Fitting a nanobody to a bacterial cupin domain

How can a binder grip a surface that mixes charged side chains, small hydroxyl groups, exposed loop backbone and a few aromatic rings? Polar groups already have partners in water, so burying them carries a cost that new contacts must repay. This is the problem posed by a site on a bacterial (S)-ureidoglycine aminohydrolase cupin domain-containing protein, and the binder is a nanobody of 119 residues. Nothing here comes from an experiment; all structures and effects on binding are computed.

The target sequence is: MIDLSVFTALSGIDLGQLKDKPTTLNPGQQEAAHSLWTSPDGVLEIGLWECTPGQFTADRSAAAEFCYFLEGRIVMTHLDGTKKTLGPGDAIMLPKGWKGTWEIQEHTRKIFVFFEG

The starting nanobody is: DVQLVESGGGLVQAGGSLRLSCAASGFTYDNYYDYWGRQAPGKGREWVSGITMIDGETAYASSVKGRFTISRDNAKNTLYLQMNNLKPEDTALYYCARRVLAIPGLEYWGQGTQVTVSS

The predicted pose of the binder on its target:
């Protein structure tokens, strides 16, 4: 039997306790995350994430990540210095192997898909 | 002090059964994807079976489907692999792994337990 997974009111889902962000460059920056779905073979994960203002380093060597932003303002800097600014309604595809920094300018929430393929 | 410790391996005759256990300790996150992998002599690592924590859904590699059963006891924080109708080609180092969900690349691996299936 196929049971369809439905996720509603994504901006309002309680993501739990904010915790210190380990990769932060600005002490006091916090994040929370909530996994919505994981394929049984572990290839795909869908979830929600939120983060307070500050900068942090990011490494996508283990999996590619698609992000769709529900709230906030983000500047991503790739290793070559290229910057992308994102806000509500914007999406980005971070390919496997991507490395860079994120600057969270306003409290930010995204839906993400990790793909370990 | 995060730790995954496998046990239950050993030597078994073809057609036999073994049950592997993986005791997890020291984890402070709330949601995981747990799985078993194996590495046979002269081969790369092979994913064997996984289980999601939230809804307990399972998946199996085609080579073990119908013979192996993954399960988890959340109260004991222990992952199991019941292996039935074992074949010589199941001989491998079996290891458990725990992926912390919602954090890319955060994954922990045990050292493994040897399973040897004789003819």
């Amino acid at each position: 039997m196929i049971d369809l997974s439905v996720f509603t009111a994504l901006s309002g889902i309680d993501l739990g306790q904010l915790k210190d962000k380990p990769t932060t460059l600005n002490p006091g920056q916090q994040e929370a995350a909530h996994s919505l779905w994981t394929s049984p073979d572990g290839v795909l994960e869908i979830g929600l994430w939120e983060c307070t203002p500050g900068q942090f380093t990011a490494d996508r060597s283990a999996a590619a990540e698609f992000c769709y932003f529900l709230e906030g303002r983000i500047v991503m800097t790739h290793l070559d210095g290229t910057k992308k600014t994102l806000g509500p309604g914007d999406a980005i595809m971070l390919p496997k192997g991507w490395k860079g920094t994120w600057e969270i300018q306003e409290h930010t929430r995204k839906i993400f898909v990790f793909f370990e393929g | 002090d995060v730790q995954l410790v496998e046990s239950g391996g050993g030597l078994v005759q073809a057609g036999g059964s073994l049950r592997l256990s993986c005791a997890a300790s020291g984890f402070t996150y709330d949601n995981y994807y747990d799985y078993w992998g194996r590495q046979a002599p002269g081969k790369g690592r092979e994913w064997v079976s996984g289980i999601t924590m939230i809804d307990g859904e399972t998946a199996y590699a085609s080579s073990v489907k119908g013979r192996f059963t993954i399960s988890r006891d959340n109260a004991k924080n222990t992952l199991y692999l019941q292996m039935n109708n074992l074949k010589p080609e199941d001989t491998a180092l079996y290891y458990c792994a725990r992926r912390v969900l919602a954090i890319p690349g955060l994954e922990y691996w045990g050292q493994g337990t040897q399973v040897t299936v004789s003819s």

Residues are numbered sequentially along each chain, without an antibody numbering scheme. All mutations are in the binder, and each mutant is made from and compared with the best design so far, initially the starting nanobody.

Glu57His + Ala59Trp changes two CDR2 residues. Both rest against target Pro40, and Ala59 also meets target Asp41. How does this pair rate as a modification to binding? Very harmful, the prediction says. No reliable bound structure emerges. Tryptophan may be too large for the space alanine occupies, but its effect cannot be separated from that of the histidine.

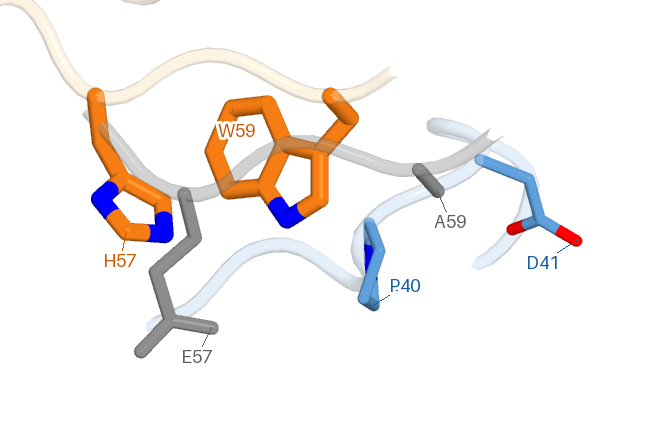
Glu57His + Ala59Trp beside target Pro40 and Asp41, with old side chains in gray, new ones in orange and target residues in blue. In every panel, a dashed line is a polar contact in that particular model; the text follows the consensus of the predictions, so the two can differ.

In CDR3, Arg99 forms a hydrogen bond to the backbone of target Gly42 and a salt bridge with target Glu116. How does Arg99Pro alter the interaction? The predicted interaction is greatly diminished, and the binder cannot be placed with confidence. Proline has neither the charge nor the hydrogen-bond donors for those contacts, and its ring may also distort the loop.

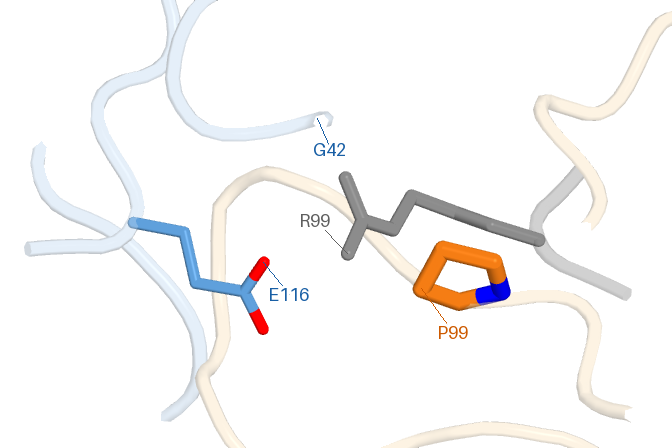
Arg99Pro laid onto the earlier design's pose, near target Gly42 and Glu116.

Tyr33Val + Leu101His involves two loops. Tyr33 in CDR1 lies against target Thr38 and the Pro40, Asp41 and Gly42 turn, hydrogen bonding to that turn's backbone. Leu101 in CDR3 touches target Ser35 and Glu45. Is the pair favourable or unfavourable for binding? It is predicted to be strongly unfavourable, with no dependable pose. Valine probably cannot reach the turn, though a polar ring in place of leucine could also contribute.

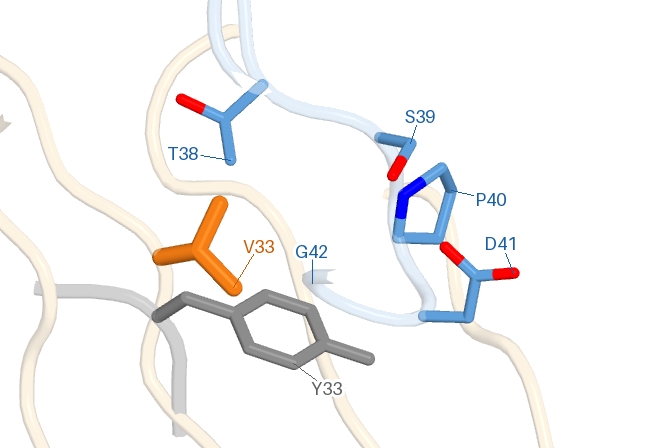
Tyr33Val beside the target stretch from Thr38 to Gly42.

Imagine a binder differing only by Tyr33Val + Ile54Phe. It loses the same tyrosine at the turn, along with a CDR2 isoleucine that just grazes target Ser35. How would its affinity compare? Far lower affinity is expected, and the complex again has no trustworthy geometry. The shared valine is a natural suspect, but neither mutant isolates it.

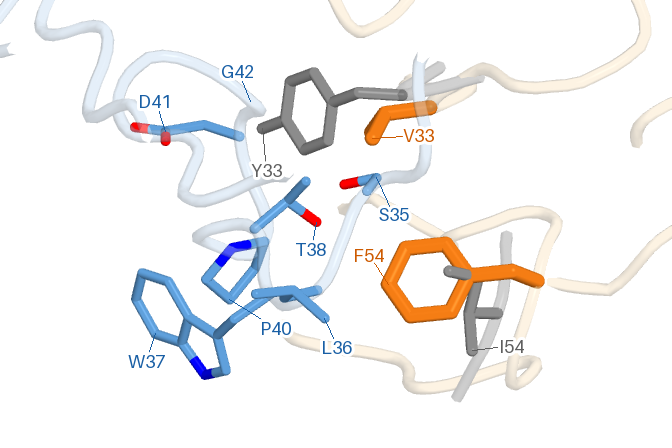
Tyr33Val + Ile54Phe with target Ser35 to Thr38 and Pro40 to Gly42.

Tyr33Phe + Thr58Asp removes the hydroxyl from the tyrosine that bonds to the turn and replaces a CDR2 threonine that brushes target Pro40. Does it help, hurt or make no difference? It hurts predicted binding badly, leaving the pose uncertain. Since the ring is retained, the hydroxyl may be what matters, although a new carboxylate near target Asp41 is another possible cause.

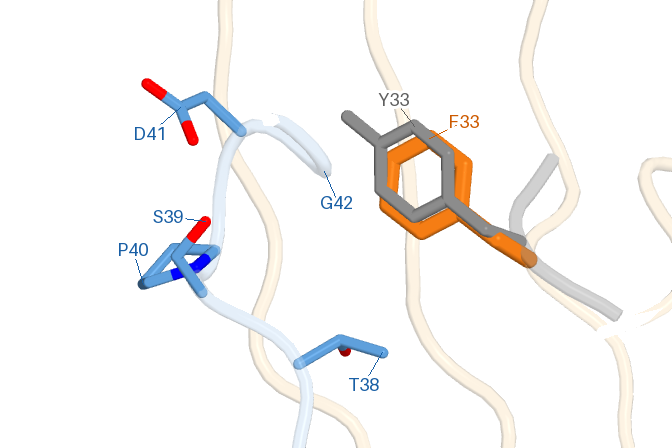
Tyr33Phe beside target Thr38, Ser39, Pro40, Asp41 and Gly42.

Ala102 in CDR3 touches target Ala33, and its backbone hydrogen bonds to target Glu45. How does Ala102Ser rate as a change to binding? Most likely neutral, by prediction. Serine keeps the backbone bond, adds a side-chain bond to Glu45 and contacts target Phe112 instead of Ala33. The new bond may only repay the cost of taking the hydroxyl out of water. Alanine stays.

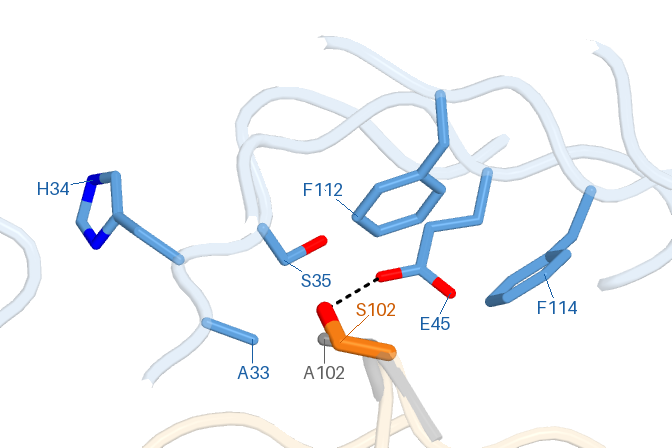
Ala102Ser among target Ala33, Glu45, Phe112 and Phe114.

Thr52Asn + Arg99Lys replaces a CDR2 threonine lying against target Thr38 and the arginine that holds target Gly42 and Glu116. How does it alter the interaction? The modelled interaction is enhanced, and this becomes the best design so far. Asn52 hydrogen bonds to Thr38, while Lys99 preserves the arginine's hydrogen bond and salt bridge.

Nearby, binder Ile54 gains contact with target Leu36 and Trp37. Binder Tyr33 loses its contact with Thr38 and its bond to Gly42, and binder Ala59 leaves target Asp41. The new bond at position 52 may explain the gain, but neither mutation can be credited alone.

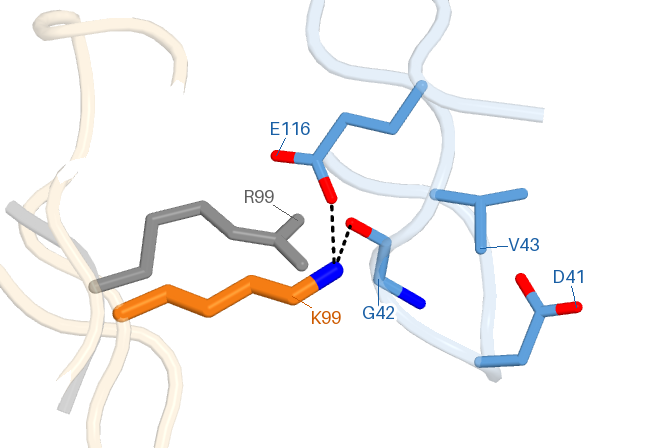
Arg99Lys with target Asp41, Gly42, Val43 and Glu116.

Lys99 now supplies the links to target Gly42 and Glu116. Is Lys99Asn favourable or unfavourable? Strongly unfavourable for predicted binding, and no convincing complex forms. Asparagine can donate hydrogen bonds, but it is short and uncharged, which suggests that polarity alone is insufficient here.

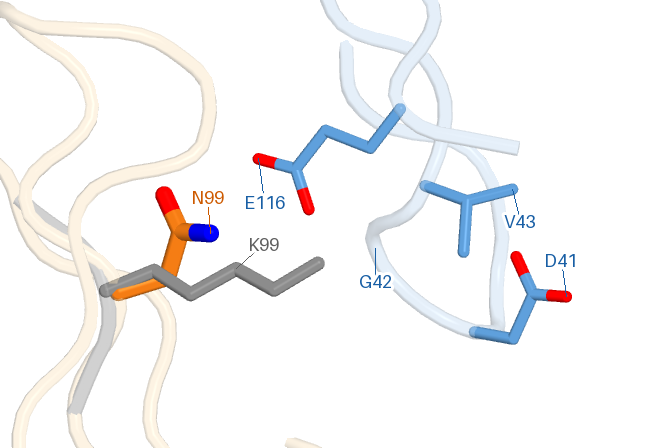
Lys99Asn laid onto the earlier design's pose, near target Asp41, Gly42, Val43 and Glu116.

Ile54 now lies along target Ser35, Leu36 and Trp37. How would affinity compare if Ile54Phe were the only change? It is computed to be much lower. The ring merely skims target His34, Ser35 and Leu36, perhaps because a broad, rigid group fits poorly beside this strand. Phenylalanine could therefore have contributed to the earlier loss with Tyr33Val as well.

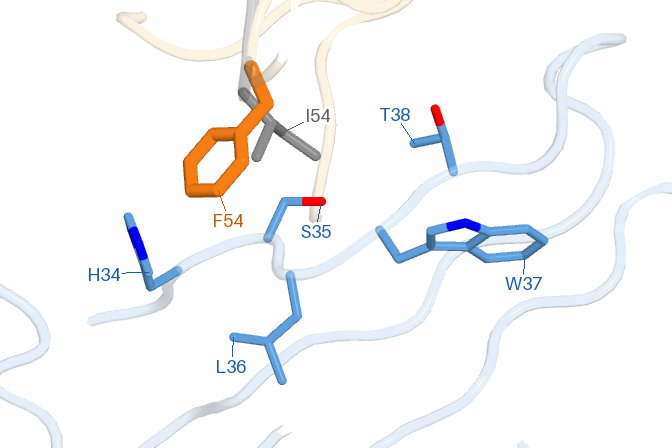
Ile54Phe along the target stretch from His34 to Thr38.

Asn31 in CDR1 has no lasting contact with the target. Does Asn31Glu help, hurt or leave binding alone? It is predicted to help, and it is carried forward with Asn52 and Lys99. Glu31 settles against target His34 and Ser35, hydrogen bonding to the histidine and to the serine's backbone. Its extra length and accepting oxygens probably let it reach donors that asparagine misses.

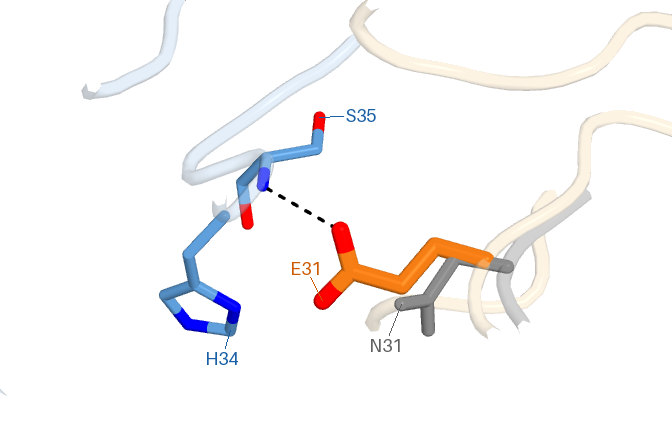
Asn31Glu beside target His34 and Ser35.

Lys99Tyr puts an aromatic residue in place of the lysine bonded to target Gly42 and Glu116. How should this modification be rated? Very harmful to modelled binding, with no well-defined pose. Tyrosine offers length and a hydrogen-bond donor, so the missing positive charge is a likely cause, possibly compounded by bulk.

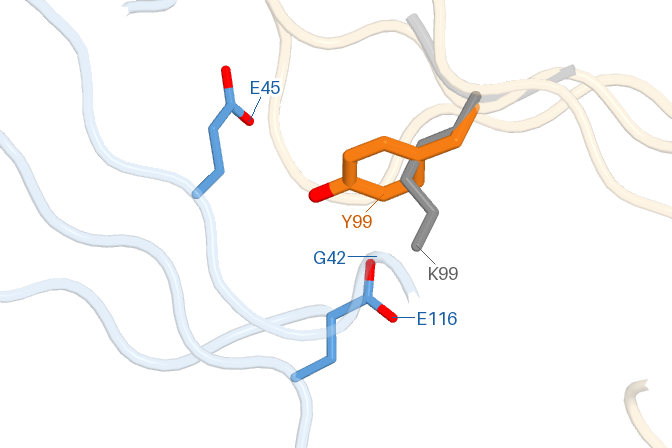
Lys99Tyr laid onto the earlier design's pose, near target Gly42, Glu45 and Glu116.

Lys99Ser exchanges the same lysine, with its hydrogen bond and salt bridge, for a small hydroxyl side chain. What happens to the interaction? It is predicted to be sharply diminished, and the binder's placement is unresolved. Crowding is unlikely with serine, so the simplest reading of all the variants here is a need for positive charge on a long side chain.

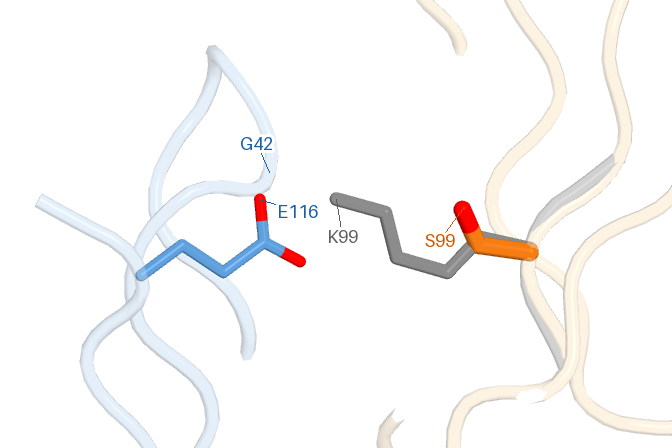
Lys99Ser laid onto the earlier design's pose, near target Gly42 and Glu116.

Pro104 in CDR3 sits against target Arg60 and Phe114. Is Pro104Asp favourable or unfavourable for binding? Unfavourable, as computed. Aspartate forms a salt bridge with Arg60 but gives up the proline's packing. Binder Ala102 gains contacts from target Ala33 to Ser35, while binder Glu31 stops resting on Ser35 and binder Ile54 leaves target Leu36 and Trp37. The ion pair apparently cannot replace a ring that both covers Phe114 and stiffens the loop.

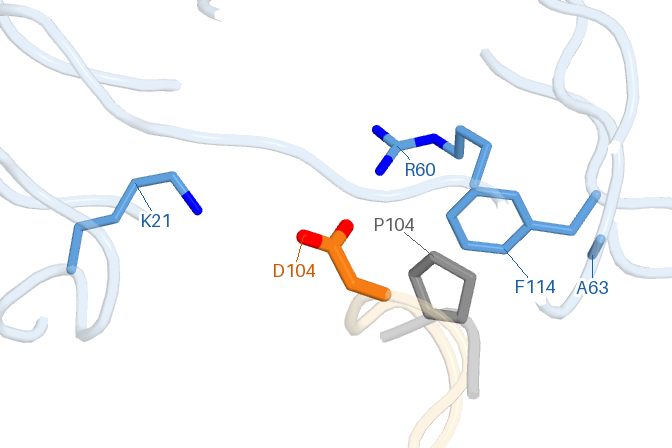
Pro104Asp with target Lys21, Arg60, Ala63 and Phe114.

Leu101 now covers target Ser35, Thr38 and Glu45. Imagine changing only this residue, by Leu101Glu. How would affinity compare? Far lower affinity is predicted. Glu101 still touches Ser35 and Glu45 and hydrogen bonds to Thr38, but it brings its negative charge close to that of Glu45. Binder Asn52 also loses its bond to Thr38, and binder Ile54 its contact with target Leu36. Repulsion probably outweighs a hydrogen bond that only replaces another.

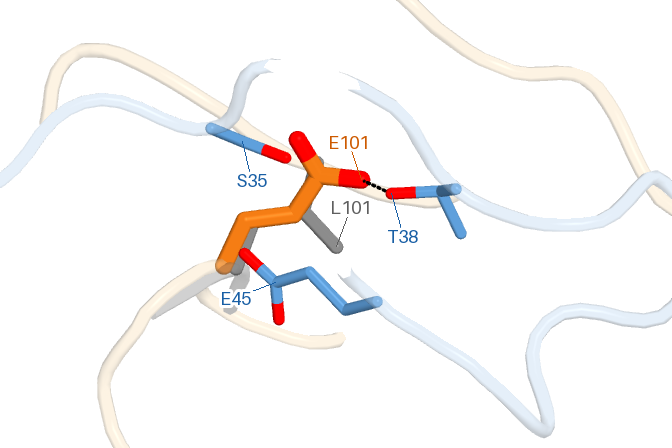
Leu101Glu facing target Ser35, Thr38 and Glu45.

Asn52Gly + Pro104Tyr replaces the asparagine bonded to target Thr38 and the proline resting on target Arg60 and Phe114. Does it help, hurt or have no effect? It greatly hurts predicted binding. Tyr104 contacts target Asp59, Arg60, Ala62, Ala63 and Phe114 and bonds to the backbone from Arg60 to Ala63, while Gly52 makes no stable contact. Binder Ala102 gains target Ala33 and His34, but binder Asp30 loses a salt bridge with target Lys19, and binder Ile54 leaves target Trp37.

The losses may outweigh the tyrosine's extensive contacts, though either mutation could be responsible. A richly connected side chain does not guarantee a better interface.

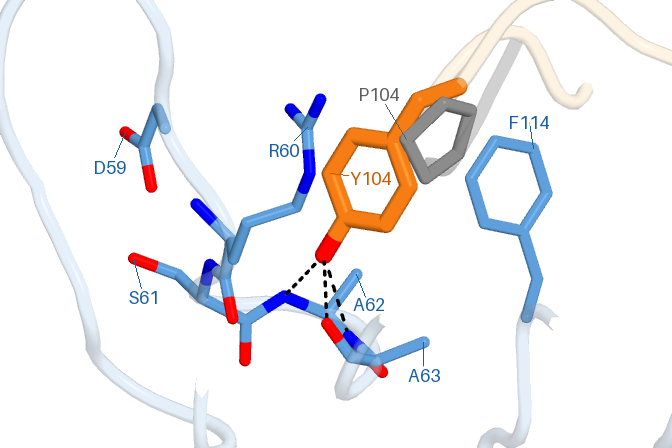
Pro104Tyr with target Asp59 to Ala63 and Phe114.

Ile54His + Leu101Tyr changes the isoleucine along target Ser35 to Trp37 and the leucine over target Ser35, Thr38 and Glu45. How does this pair rate? It is expected to be very harmful to binding. No credible bound arrangement remains to inspect. Either ring might fit poorly where an aliphatic side chain sat, and their effects cannot be told apart.

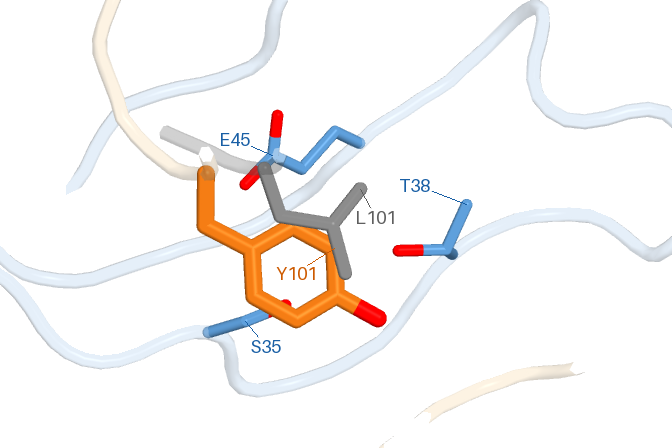
Leu101Tyr facing target Ser35, Thr38 and Glu45.

Ile54Arg places a long, charged side chain where isoleucine meets target Ser35, Leu36 and Trp37. How is the interaction altered? The computed interaction is diminished. Arg54 touches Leu36 and hydrogen bonds to the backbone of Ser35 and Leu36, but these bonds may not repay the cost of stripping water from its charged group.

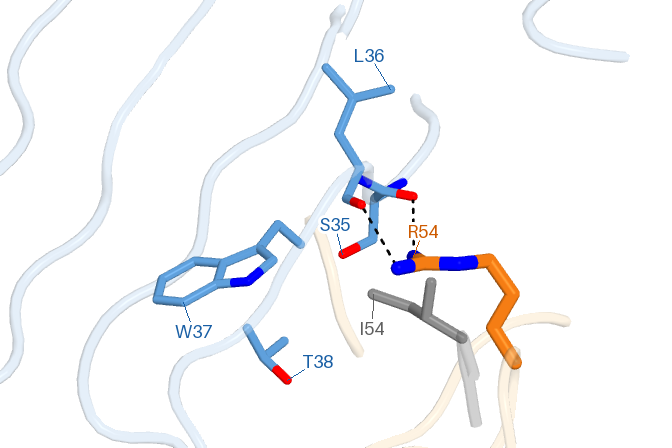
Ile54Arg beside target Ser35, Leu36, Trp37 and Thr38.

Ile54Met replaces that same isoleucine, along target Ser35 to Trp37, with an unbranched, sulfur-containing residue. Is it favourable or unfavourable? Favourable for predicted binding, so it joins the best design so far. Yet Met54 has no persistent target contact, and binder Glu31 no longer rests on Ser35. The contacts do not explain the gain. Possibly a flexible, neutral side chain is simply easier to accommodate here than a branched, aromatic or charged one.

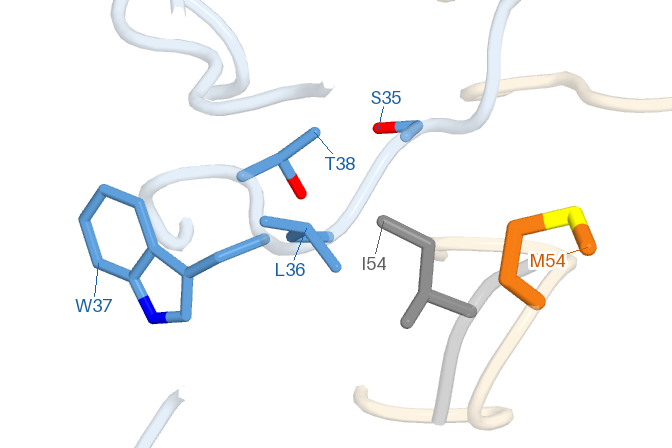
Ile54Met beside target Ser35, Leu36, Trp37 and Thr38.

Glu31 lies against target His34, hydrogen bonding to it and to the backbone of target Ser35. How would a version differing only by Glu31Lys compare in affinity? Its modelled affinity is much lower. Lys31 makes only glancing contact with target Ala33 and His34. Binder Met54 gains contact with Ser35, but binder Asp30 loses its salt bridge with target Lys19, and binder Leu101 leaves target Thr38. The likely reason is that lysine's charged amine cannot accept the hydrogen bonds glutamate does. Glutamate stays.

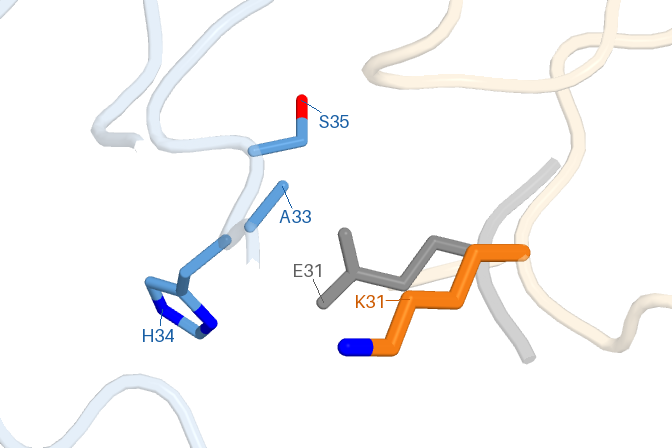
Glu31Lys near target Ala33, His34 and Ser35.

The best design overall carries Asn31Glu + Thr52Asn + Ile54Met + Arg99Lys. It is predicted to bind far better than the starting nanobody, and its interface is modelled with confidence.

Its sequence is: DVQLVESGGGLVQAGGSLRLSCAASGFTYDEYYDYWGRQAPGKGREWVSGINMMDGETAYASSVKGRFTISRDNAKNTLYLQMNNLKPEDTALYYCARKVLAIPGLEYWGQGTQVTVSS

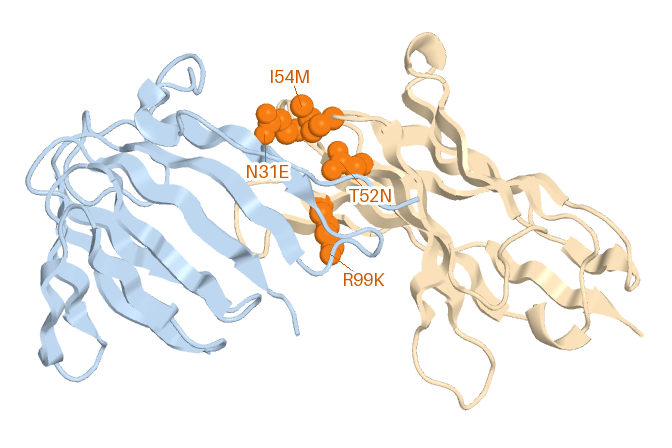
The whole final complex, with the target in pale blue, the binder in pale orange and the side chains that differ from the start as orange spheres.

What, then, does this target want from a binder? The predictions most clearly favour a long, positive side chain at binder position 99, reaching target Glu116 and the Gly42 backbone. Lysine and arginine both serve, while proline, asparagine, tyrosine and serine do not. They also favour glutamate at 31 for target His34 and Ser35, next to binder Asp30, which pairs with target Lys19. Tyrosine at 33, which in the final complex bonds to the backbone of target Pro40 and Gly42, and asparagine at 52, bonding to target Thr38, look worth keeping, although both were changed only alongside other residues.

Around these polar contacts, the predictions favour nonpolar packing: leucine at 101 over target Ser35, Thr38 and Glu45, and proline at 104 against target Arg60 and Phe114. Binder Ala59 and framework Trp47 meet target Pro40 and Asp41, respectively. Binder position 102 bonds to Glu45 through its backbone and accepts alanine or serine, while 54 does best with flexible methionine. The predictions argue against an acid at 101 or 104, lysine at 31, and phenylalanine or arginine at 54, even where the mutation brings a new hydrogen bond or salt bridge.